Biochemist: The target is an acetyltransferase from Enterobacterales, possibly a single domain of it: MSIIEIIKEFKLNPGLKSKLAVFFFRLATYHANSNIILYPFTLFFLLMHKIFNELIFGVEISYKAKIGNGFVIWHAYSVVISSRCSIGKNFHIRQCCTCGANRSLGAGVVRIGDNVSMGANSCILGDDIAIGNNVKLGAGVILMKDVPDDSIIIGHKPIIKNANGDIIS

The starting nanobody, numbered sequentially along its chain, is: QVQLQESGGGLVQAGGSLRLSCAASGSISSFKLMGWYRQAPGKQRELVAVIRQVGTGYADSVKGRFTISRDNAKNTVYLQMDSLRPEDTAVYYCNALQVLFGAFHYWGQGTQVTVSS

Predicted starting complex, target first:
């Protein structure tokens, strides 16, 4: 990504915490995603990414993850994106989401298309999963299989009980 | 530091059942995710099942045969494995993801499951 695209992406993110989270991620990995050679700055921002994002914010985005421009984090807290993820443009992720398998296992690649959004507390997990373009995951959804373009994934409806234990839904 | 200890593995005939347990040394109510992975000889480790406070997920190869559950009072996650097949033979690992100051991944040492034909 160019520096202009990084600044544009910074402006898309809501609030200071999300702006810093994406900005440190981009600067730490921009030489892997662009032709700009700024190795001393990359090392410094890799350290800043580690300290602020992983240790302070609880935002673990592998600097090896491939994420297209227009990346937006809503409520930068408890977000995990593994190194095995390849994600297209305009990816939106909310708090408490997990994308990709456990990074220490060498799991297969999780491929995600353009214009995908993950609702709060949702997961995309598994080996060699392909997610199409324009996919929307509802809040709390655990997705472990391929989905085609334009899919909307919603969870099961809750079971509602009264104080006596009777089901009322 | 949380430790995870698996138990319940063993030898079973095809069509049989086993229940794996994963006991945690601390409260499991604070974990973002817990789950089971398996690694068959000569293959890469694969995700089998995951559980959160609400909601579960399963690999297609085990859906309908395996059930993941948790007991927060006992700090234990279970994997009930029914209708076992020889291809389910693997070392099964318990895993937990906790996000506090950074993301912490915890692994058990594994328990062997062998399904004979």
């Amino acid at each position: 990504m160019s520096i202009i695209e990084i600044i544009k992406e910074f402006k898309l993110n809501p609030g200071l915490k999300s702006k810093l989270a994406v900005f440190f991620f981009r600067l730490a990995t921009y030489h892997a995603n662009s032709n700009i050679i700024l190795y001393p700055f990359t090392l410094f921002f890799l350290l800043m990414h580690k300290i602020f994002n992983e240790l302070i914010f609880g935002v673990e985005i592998s600097y090896k993850a491939k994420i297209g421009n227009g990346f937006v984090i809503w409520h930068a807290y408890s977000v995990v994106i593994s190194s095995r993820c390849s994600i297209g443009k305009n990816f939106h992720i909310r708090q408490c989401c997990t994308c990709g398998a456990n990074r220490s296992l060498g799991a297969g690649v999780v491929r995600i298309g353009d214009n995908v959004s993950m609702g709060a507390n949702s997961c995309i997990l598994g080996d060699d999963i392909a997610i199409g373009n324009n996919v929307k995951l509802g809040a709390g959804v655990i997705l472990m299989k391929d989905v085609p373009d334009d899919s909307i994934i919603i969870g099961h409806k809750p079971i509602i009980k009264n104080a006596n234990g009777d089901i009322i839904s | 530091q949380v430790q995870l200890q698996e138990s319940g593995g063993g030898l079973v005939q095809a069509g049989g059942s086993l229940r794996l347990s994963c006991a945690a040394s601390g409260s499991i109510s604070s974990f973002k995710l817990m789950g089971w992975y398996r690694q068959a000889p000569g293959k890469q480790r694969e995700l089998v099942a995951v559980i959160r406070q609400v909601g579960t997920g399963y690999a297609d190869s085990v859906k309908g045969r395996f059930t993941i559950s948790r007991d927060n009072a006992k700090n234990t996650v279970y994997l009930q494995m029914d209708s076992l097949r020889p291809e389910d033979t693997a070392v099964y690992y318990c895993n937990a993801l906790q996000v506090l100051f950074g993301a912490f991944h915890y692994w058990g040492q594994g328990t062997q499951v062998t399904v004979s034909s």

Structural biologist: Every structure and binding effect here is predicted by a model, and none is an experimental measurement.

Biochemist: The nanobody's Leu33, in CDR1, rests against target Thr98 and Leu125. What does Leu33→Ile do?

Structural biologist: Predicted affinity decreases sharply, and the mutant has no reliable pose. Isoleucine branches nearer the backbone, so shape probably matters here as well as hydrophobicity.

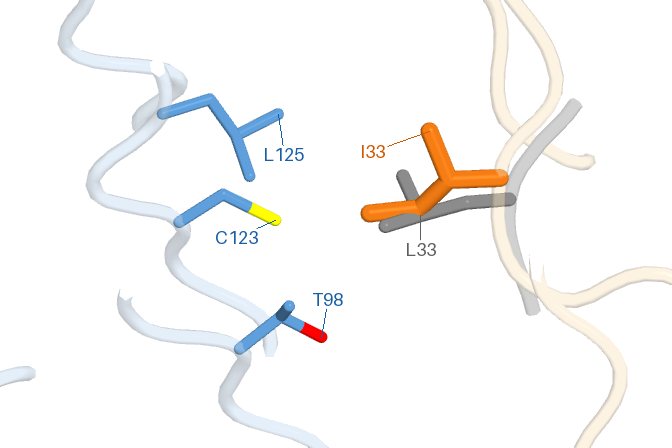
Leu33→Ile near target Thr98 and Leu125, with the old side chain gray, the new one orange and target residues blue. These views use one predicted model apiece and draw its polar contacts as dashes; only those that persist from model to model count as bonds in the text.

Biochemist: In CDR2, Arg52 hydrogen-bonds to target Asn121 and lies against Cys123 and Ile142. What about Arg52→Asn?

Structural biologist: It is predicted to bind better and becomes the incumbent. Asn52 only grazes those residues, but the nanobody gains contacts elsewhere: Val54 meets target Asn121, and Asp60 forms a salt bridge with target Lys145. A shorter side chain may let it settle more comfortably.

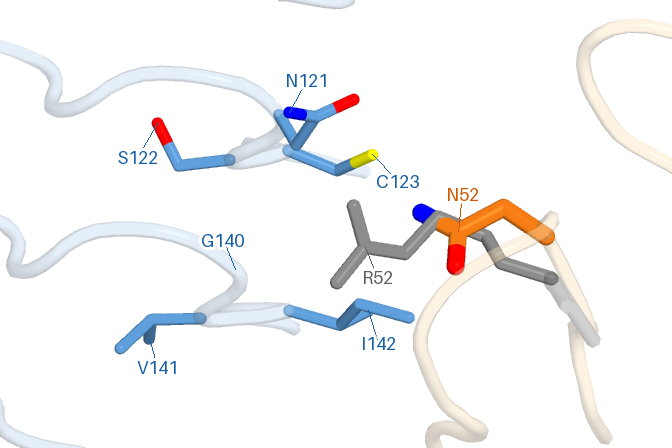
Arg52→Asn beside target Asn121, Cys123 and Ile142.

Biochemist: Its neighbor Gln53 has no lasting contact with the target. How does Gln53→Arg fare?

Structural biologist: It is predicted to destabilize the complex greatly. Arg53 finds no partner either, yet the pose shifts and the nanobody's Lys32, Leu33 and Val54 lose packing. The local contacts don't explain why.

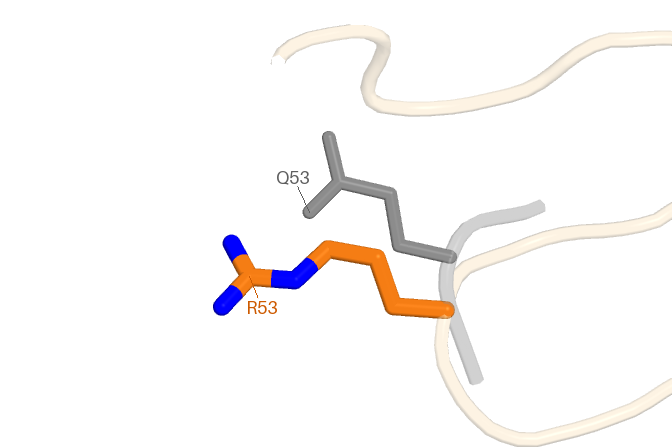
Gln53→Arg, with no target residue close enough to draw.

Biochemist: And Asn52→Tyr, where the incumbent brushes target Asn121, Cys123 and Ile142?

Structural biologist: That mutant is predicted to bind far worse, with no credible placement. A rigid ring may not fit where a flexible arginine could.

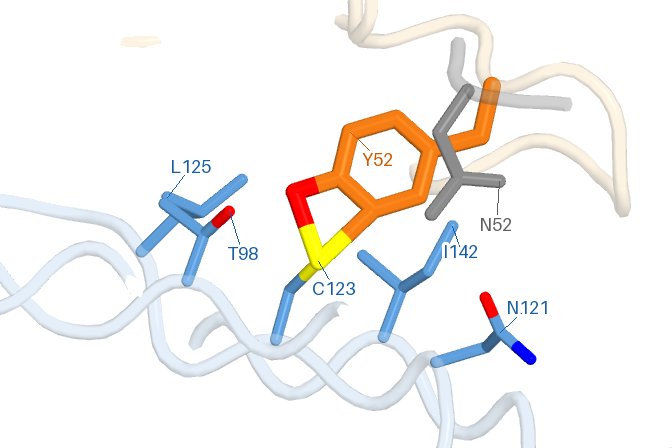
Asn52→Tyr near target Asn121, Cys123 and Ile142.

Biochemist: Val54 in CDR2 leans on target Asn121. What happens with Val54→Asn?

Structural biologist: Predicted affinity decreases. Asn54 only skims target Asn121 and Gly140, suggesting that a polar amide replaces valine's nonpolar packing poorly.

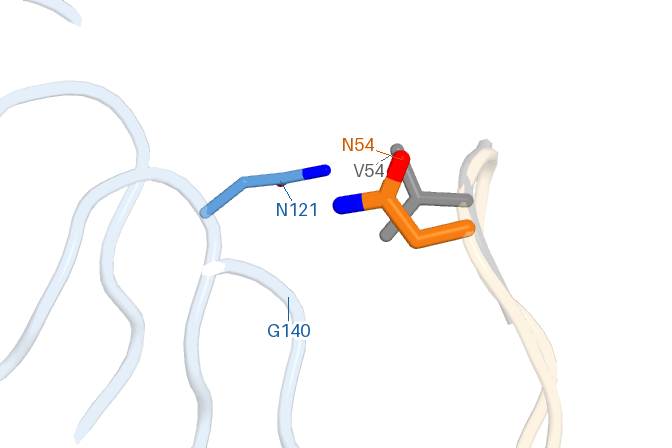
Val54→Asn beside target Asn121 and Gly140.

Biochemist: Val50, also in CDR2, sits against target Leu125 and Ile142. What of Val50→Tyr?

Structural biologist: It is predicted to be very harmful, and no dependable pose emerges. Tyrosine is probably too large for this hydrophobic contact.

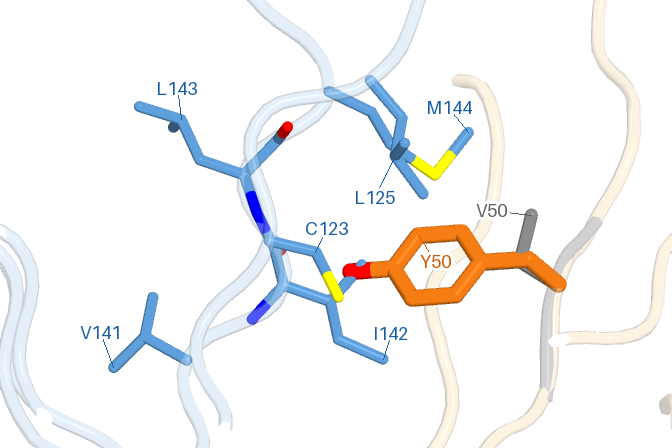
Val50→Tyr laid onto the incumbent's pose, near target Leu125 and Ile142.

Biochemist: Gly57 in the same loop lightly touches target Ile142 and Met144. What does Gly57→Trp give?

Structural biologist: A large decrease in predicted affinity, without a convincing pose. There may be no room for the indole, or the loop may need glycine's flexibility.

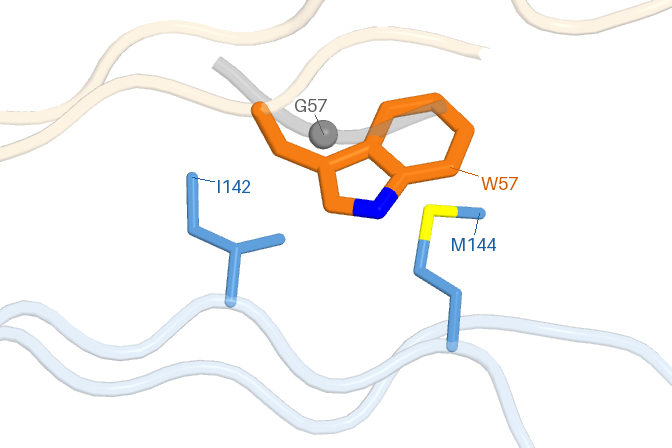
Gly57→Trp beside target Ile142 and Met144.

Biochemist: Take Lys32→Val, Val54→Tyr and Val99→Gln together. In CDR1, Lys32 hydrogen-bonds to the backbone of target Ser78 and Cys96 and contacts Val80 and Thr98. Val54 meets target Asn121, while Val99 in CDR3 grazes target Gly58, Glu60 and Val80.

Structural biologist: The combination is predicted to destabilize the complex severely. The pose becomes uncertain, and no single mutation can be blamed.

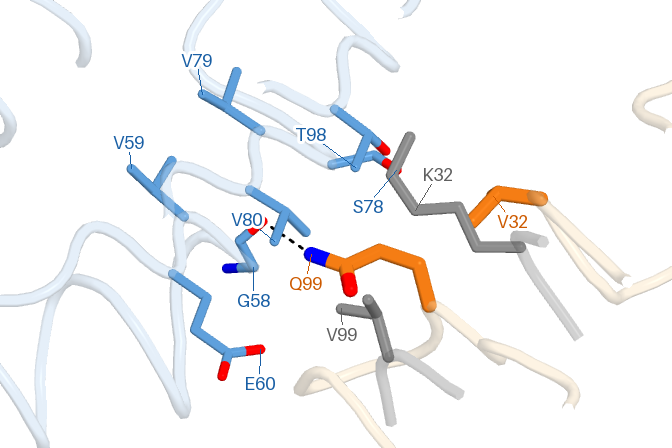
Val99→Gln and Lys32→Val near target Gly58, Glu60, Ser78, Val80 and Thr98.

Biochemist: What about Lys32→Leu alone, at the residue bonded to the target backbone at Ser78 and Cys96?

Structural biologist: Predicted affinity increases, making this the incumbent. Leu32 nestles against target Val80 and Cys96, and the nanobody's Gly102 regains a backbone hydrogen bond with target Glu54. Nonpolar packing may be worth more than lysine's hydrogen bonds, which require stripping water from a charge.

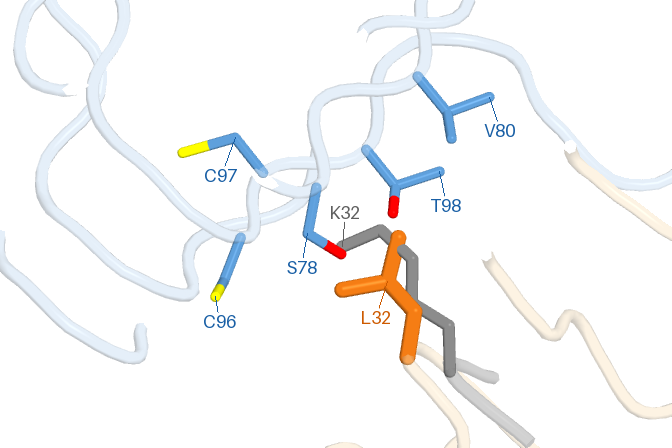
Lys32→Leu near target Ser78, Val80, Cys96 and Thr98.

Biochemist: Consider Gln53→Arg, Ala59→Arg and Ala103→Leu. In CDR2, Gln53 now brushes target Asn121, and Ala59 brushes Met144. Ala103 in CDR3 lies against target Glu60 and hydrogen-bonds to it through its own backbone.

Structural biologist: This mutant is predicted to bind worse. Arg59 forms a salt bridge with target Asp127, and Leu103 covers target Gly58, Glu60 and Val80, but the nanobody's Leu32 and Leu97 lose their hold on Val80. Arg53, again without a partner, is a suspect given its earlier result.

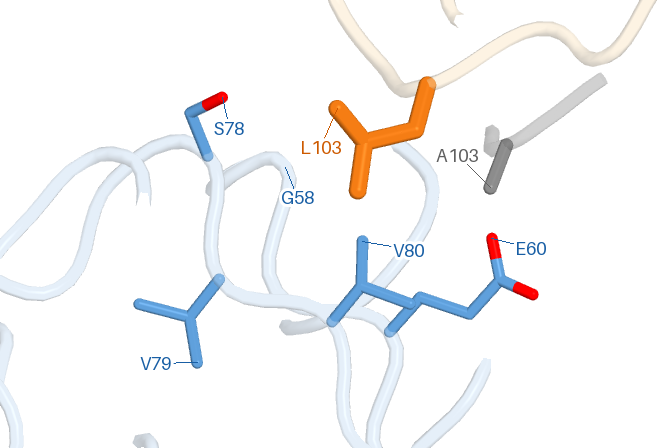
Ala103→Leu near target Gly58, Glu60 and Val80.

Biochemist: His105 in CDR3 hydrogen-bonds to target Asn102. How does His105→Asn compare?

Structural biologist: It is predicted to be harmless, with no clear gain, so the incumbent stays. Asn105 just reaches target Arg103, and Leu32 slips off target Val80. The histidine's hydrogen bond seems dispensable.

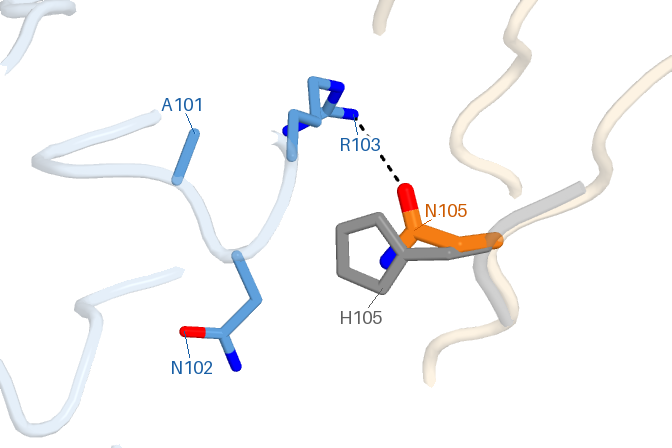
His105→Asn near target Asn102 and Arg103.

Biochemist: The incumbent's Asn52 now hydrogen-bonds to the backbone of target Asn121. What follows from Asn52→Leu?

Structural biologist: Predicted affinity decreases steeply, leaving no trustworthy pose. Leucine is similar in size but cannot make that bond, so polarity probably counts here too.

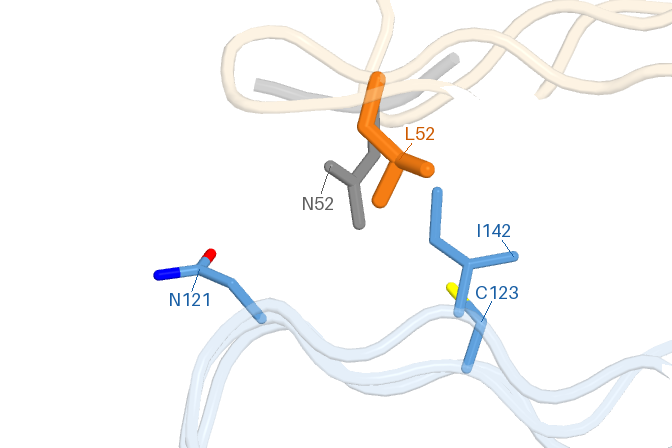
Asn52→Leu beside target Asn121, Cys123 and Ile142.

Biochemist: Suppose Ala59→Arg, Ala103→Leu and His105→Asn come together, at the residues touching target Met144, Glu60 and Asn102, respectively?

Structural biologist: They are predicted to stabilize the complex, and all are carried forward. Leu103 keeps the backbone bond to target Glu60 and adds packing on Val80, while Arg59 and Asn105 make only glancing contact. Leucine's added surface is a plausible cause, but no mutant isolates it.

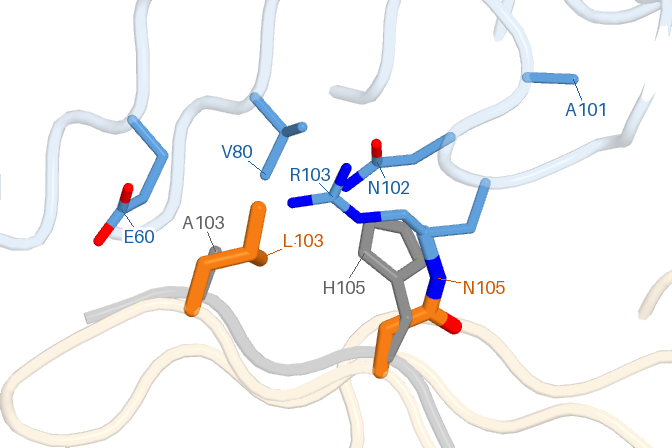
Ala103→Leu and His105→Asn near target Glu60, Val80 and Asn102.

Biochemist: Phe101 in CDR3 makes faint contact with target Glu54 and Leu55. What is the effect of Phe101→Pro?

Structural biologist: The mutation is predicted to be strongly harmful. Pro101 holds no steady contact, the nanobody's Leu100 moves onto target Gly58 and Tyr77, and its Val99 leaves target Glu60. Proline may be reshaping the loop.

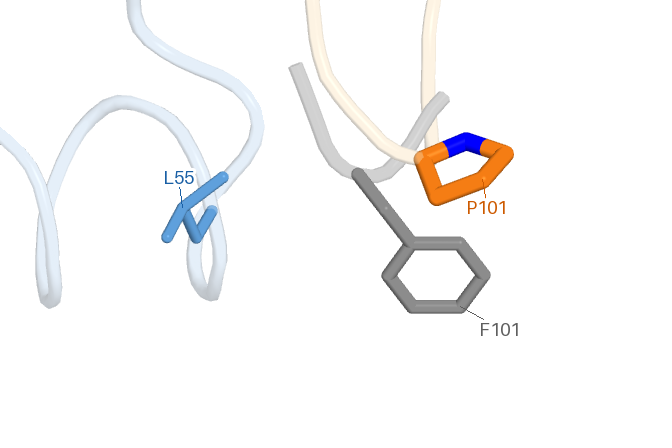
Phe101→Pro beside target Leu55.

Biochemist: How about Val54→Leu, Gly55→Leu and Tyr58→Leu in CDR2? Val54 rests on target Asn121 and Gly140, Gly55 skims Gly140 and Ile142, and Tyr58 grazes Met144.

Structural biologist: The mutant is predicted to bind much worse and cannot be placed with confidence. Crowding at positions 54 and 55 is possible, but the effects can't be separated.

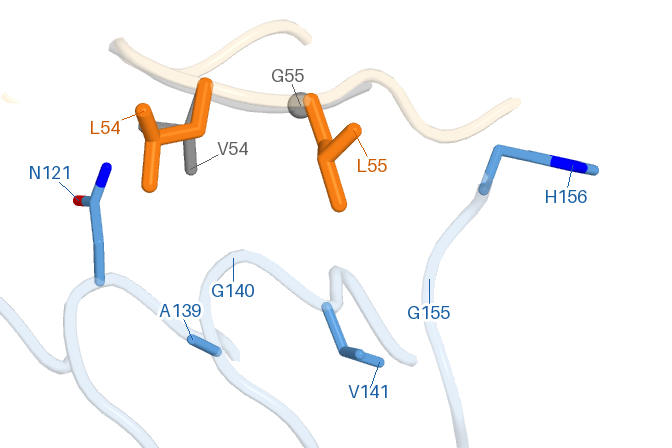
Val54→Leu and Gly55→Leu near target Asn121 and Gly140.

Biochemist: Which design comes out best overall?

Structural biologist: The one carrying Lys32→Leu, Arg52→Asn, Ala59→Arg, Ala103→Leu and His105→Asn. It has a confidently modelled interface and is predicted to bind far better than the start: QVQLQESGGGLVQAGGSLRLSCAASGSISSFLLMGWYRQAPGKQRELVAVINQVGTGYRDSVKGRFTISRDNAKNTVYLQMDSLRPEDTAVYYCNALQVLFGLFNYWGQGTQVTVSS

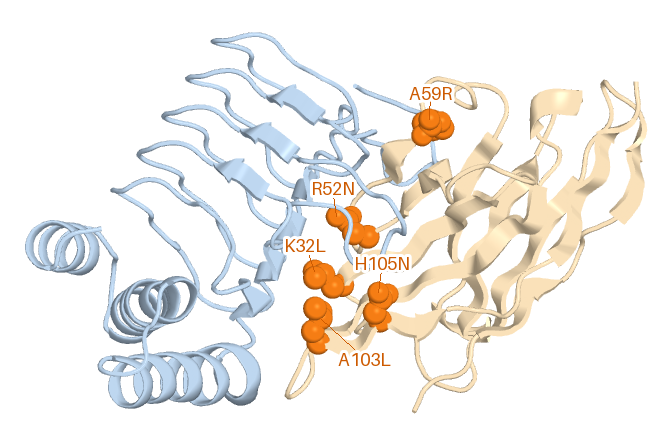
The whole final complex, with the target pale blue, the nanobody pale orange and side chains that differ from the start as orange spheres.

Biochemist: So what does this target want from a binder?

Structural biologist: The predictions favor modestly sized aliphatic side chains on two patches. The nanobody's Leu32, Leu97 and Leu103 gather around target Val80, with Val99 nearby on Gly58 and Glu60. Its Leu33, Leu47 and Val50 cover the patch formed by target Leu125, Ile142 and Met144.

Beside target Asn121, they favor a small hydrogen-bonding residue at nanobody position 52 and valine at 54. The nanobody's Asp60 pairs with target Lys145, and position 105 accepts histidine or asparagine. They disfavor aromatic bulk at 50, 52 and 57, leucine at 52, isoleucine at 33, arginine at 53, asparagine at 54 and proline at 101.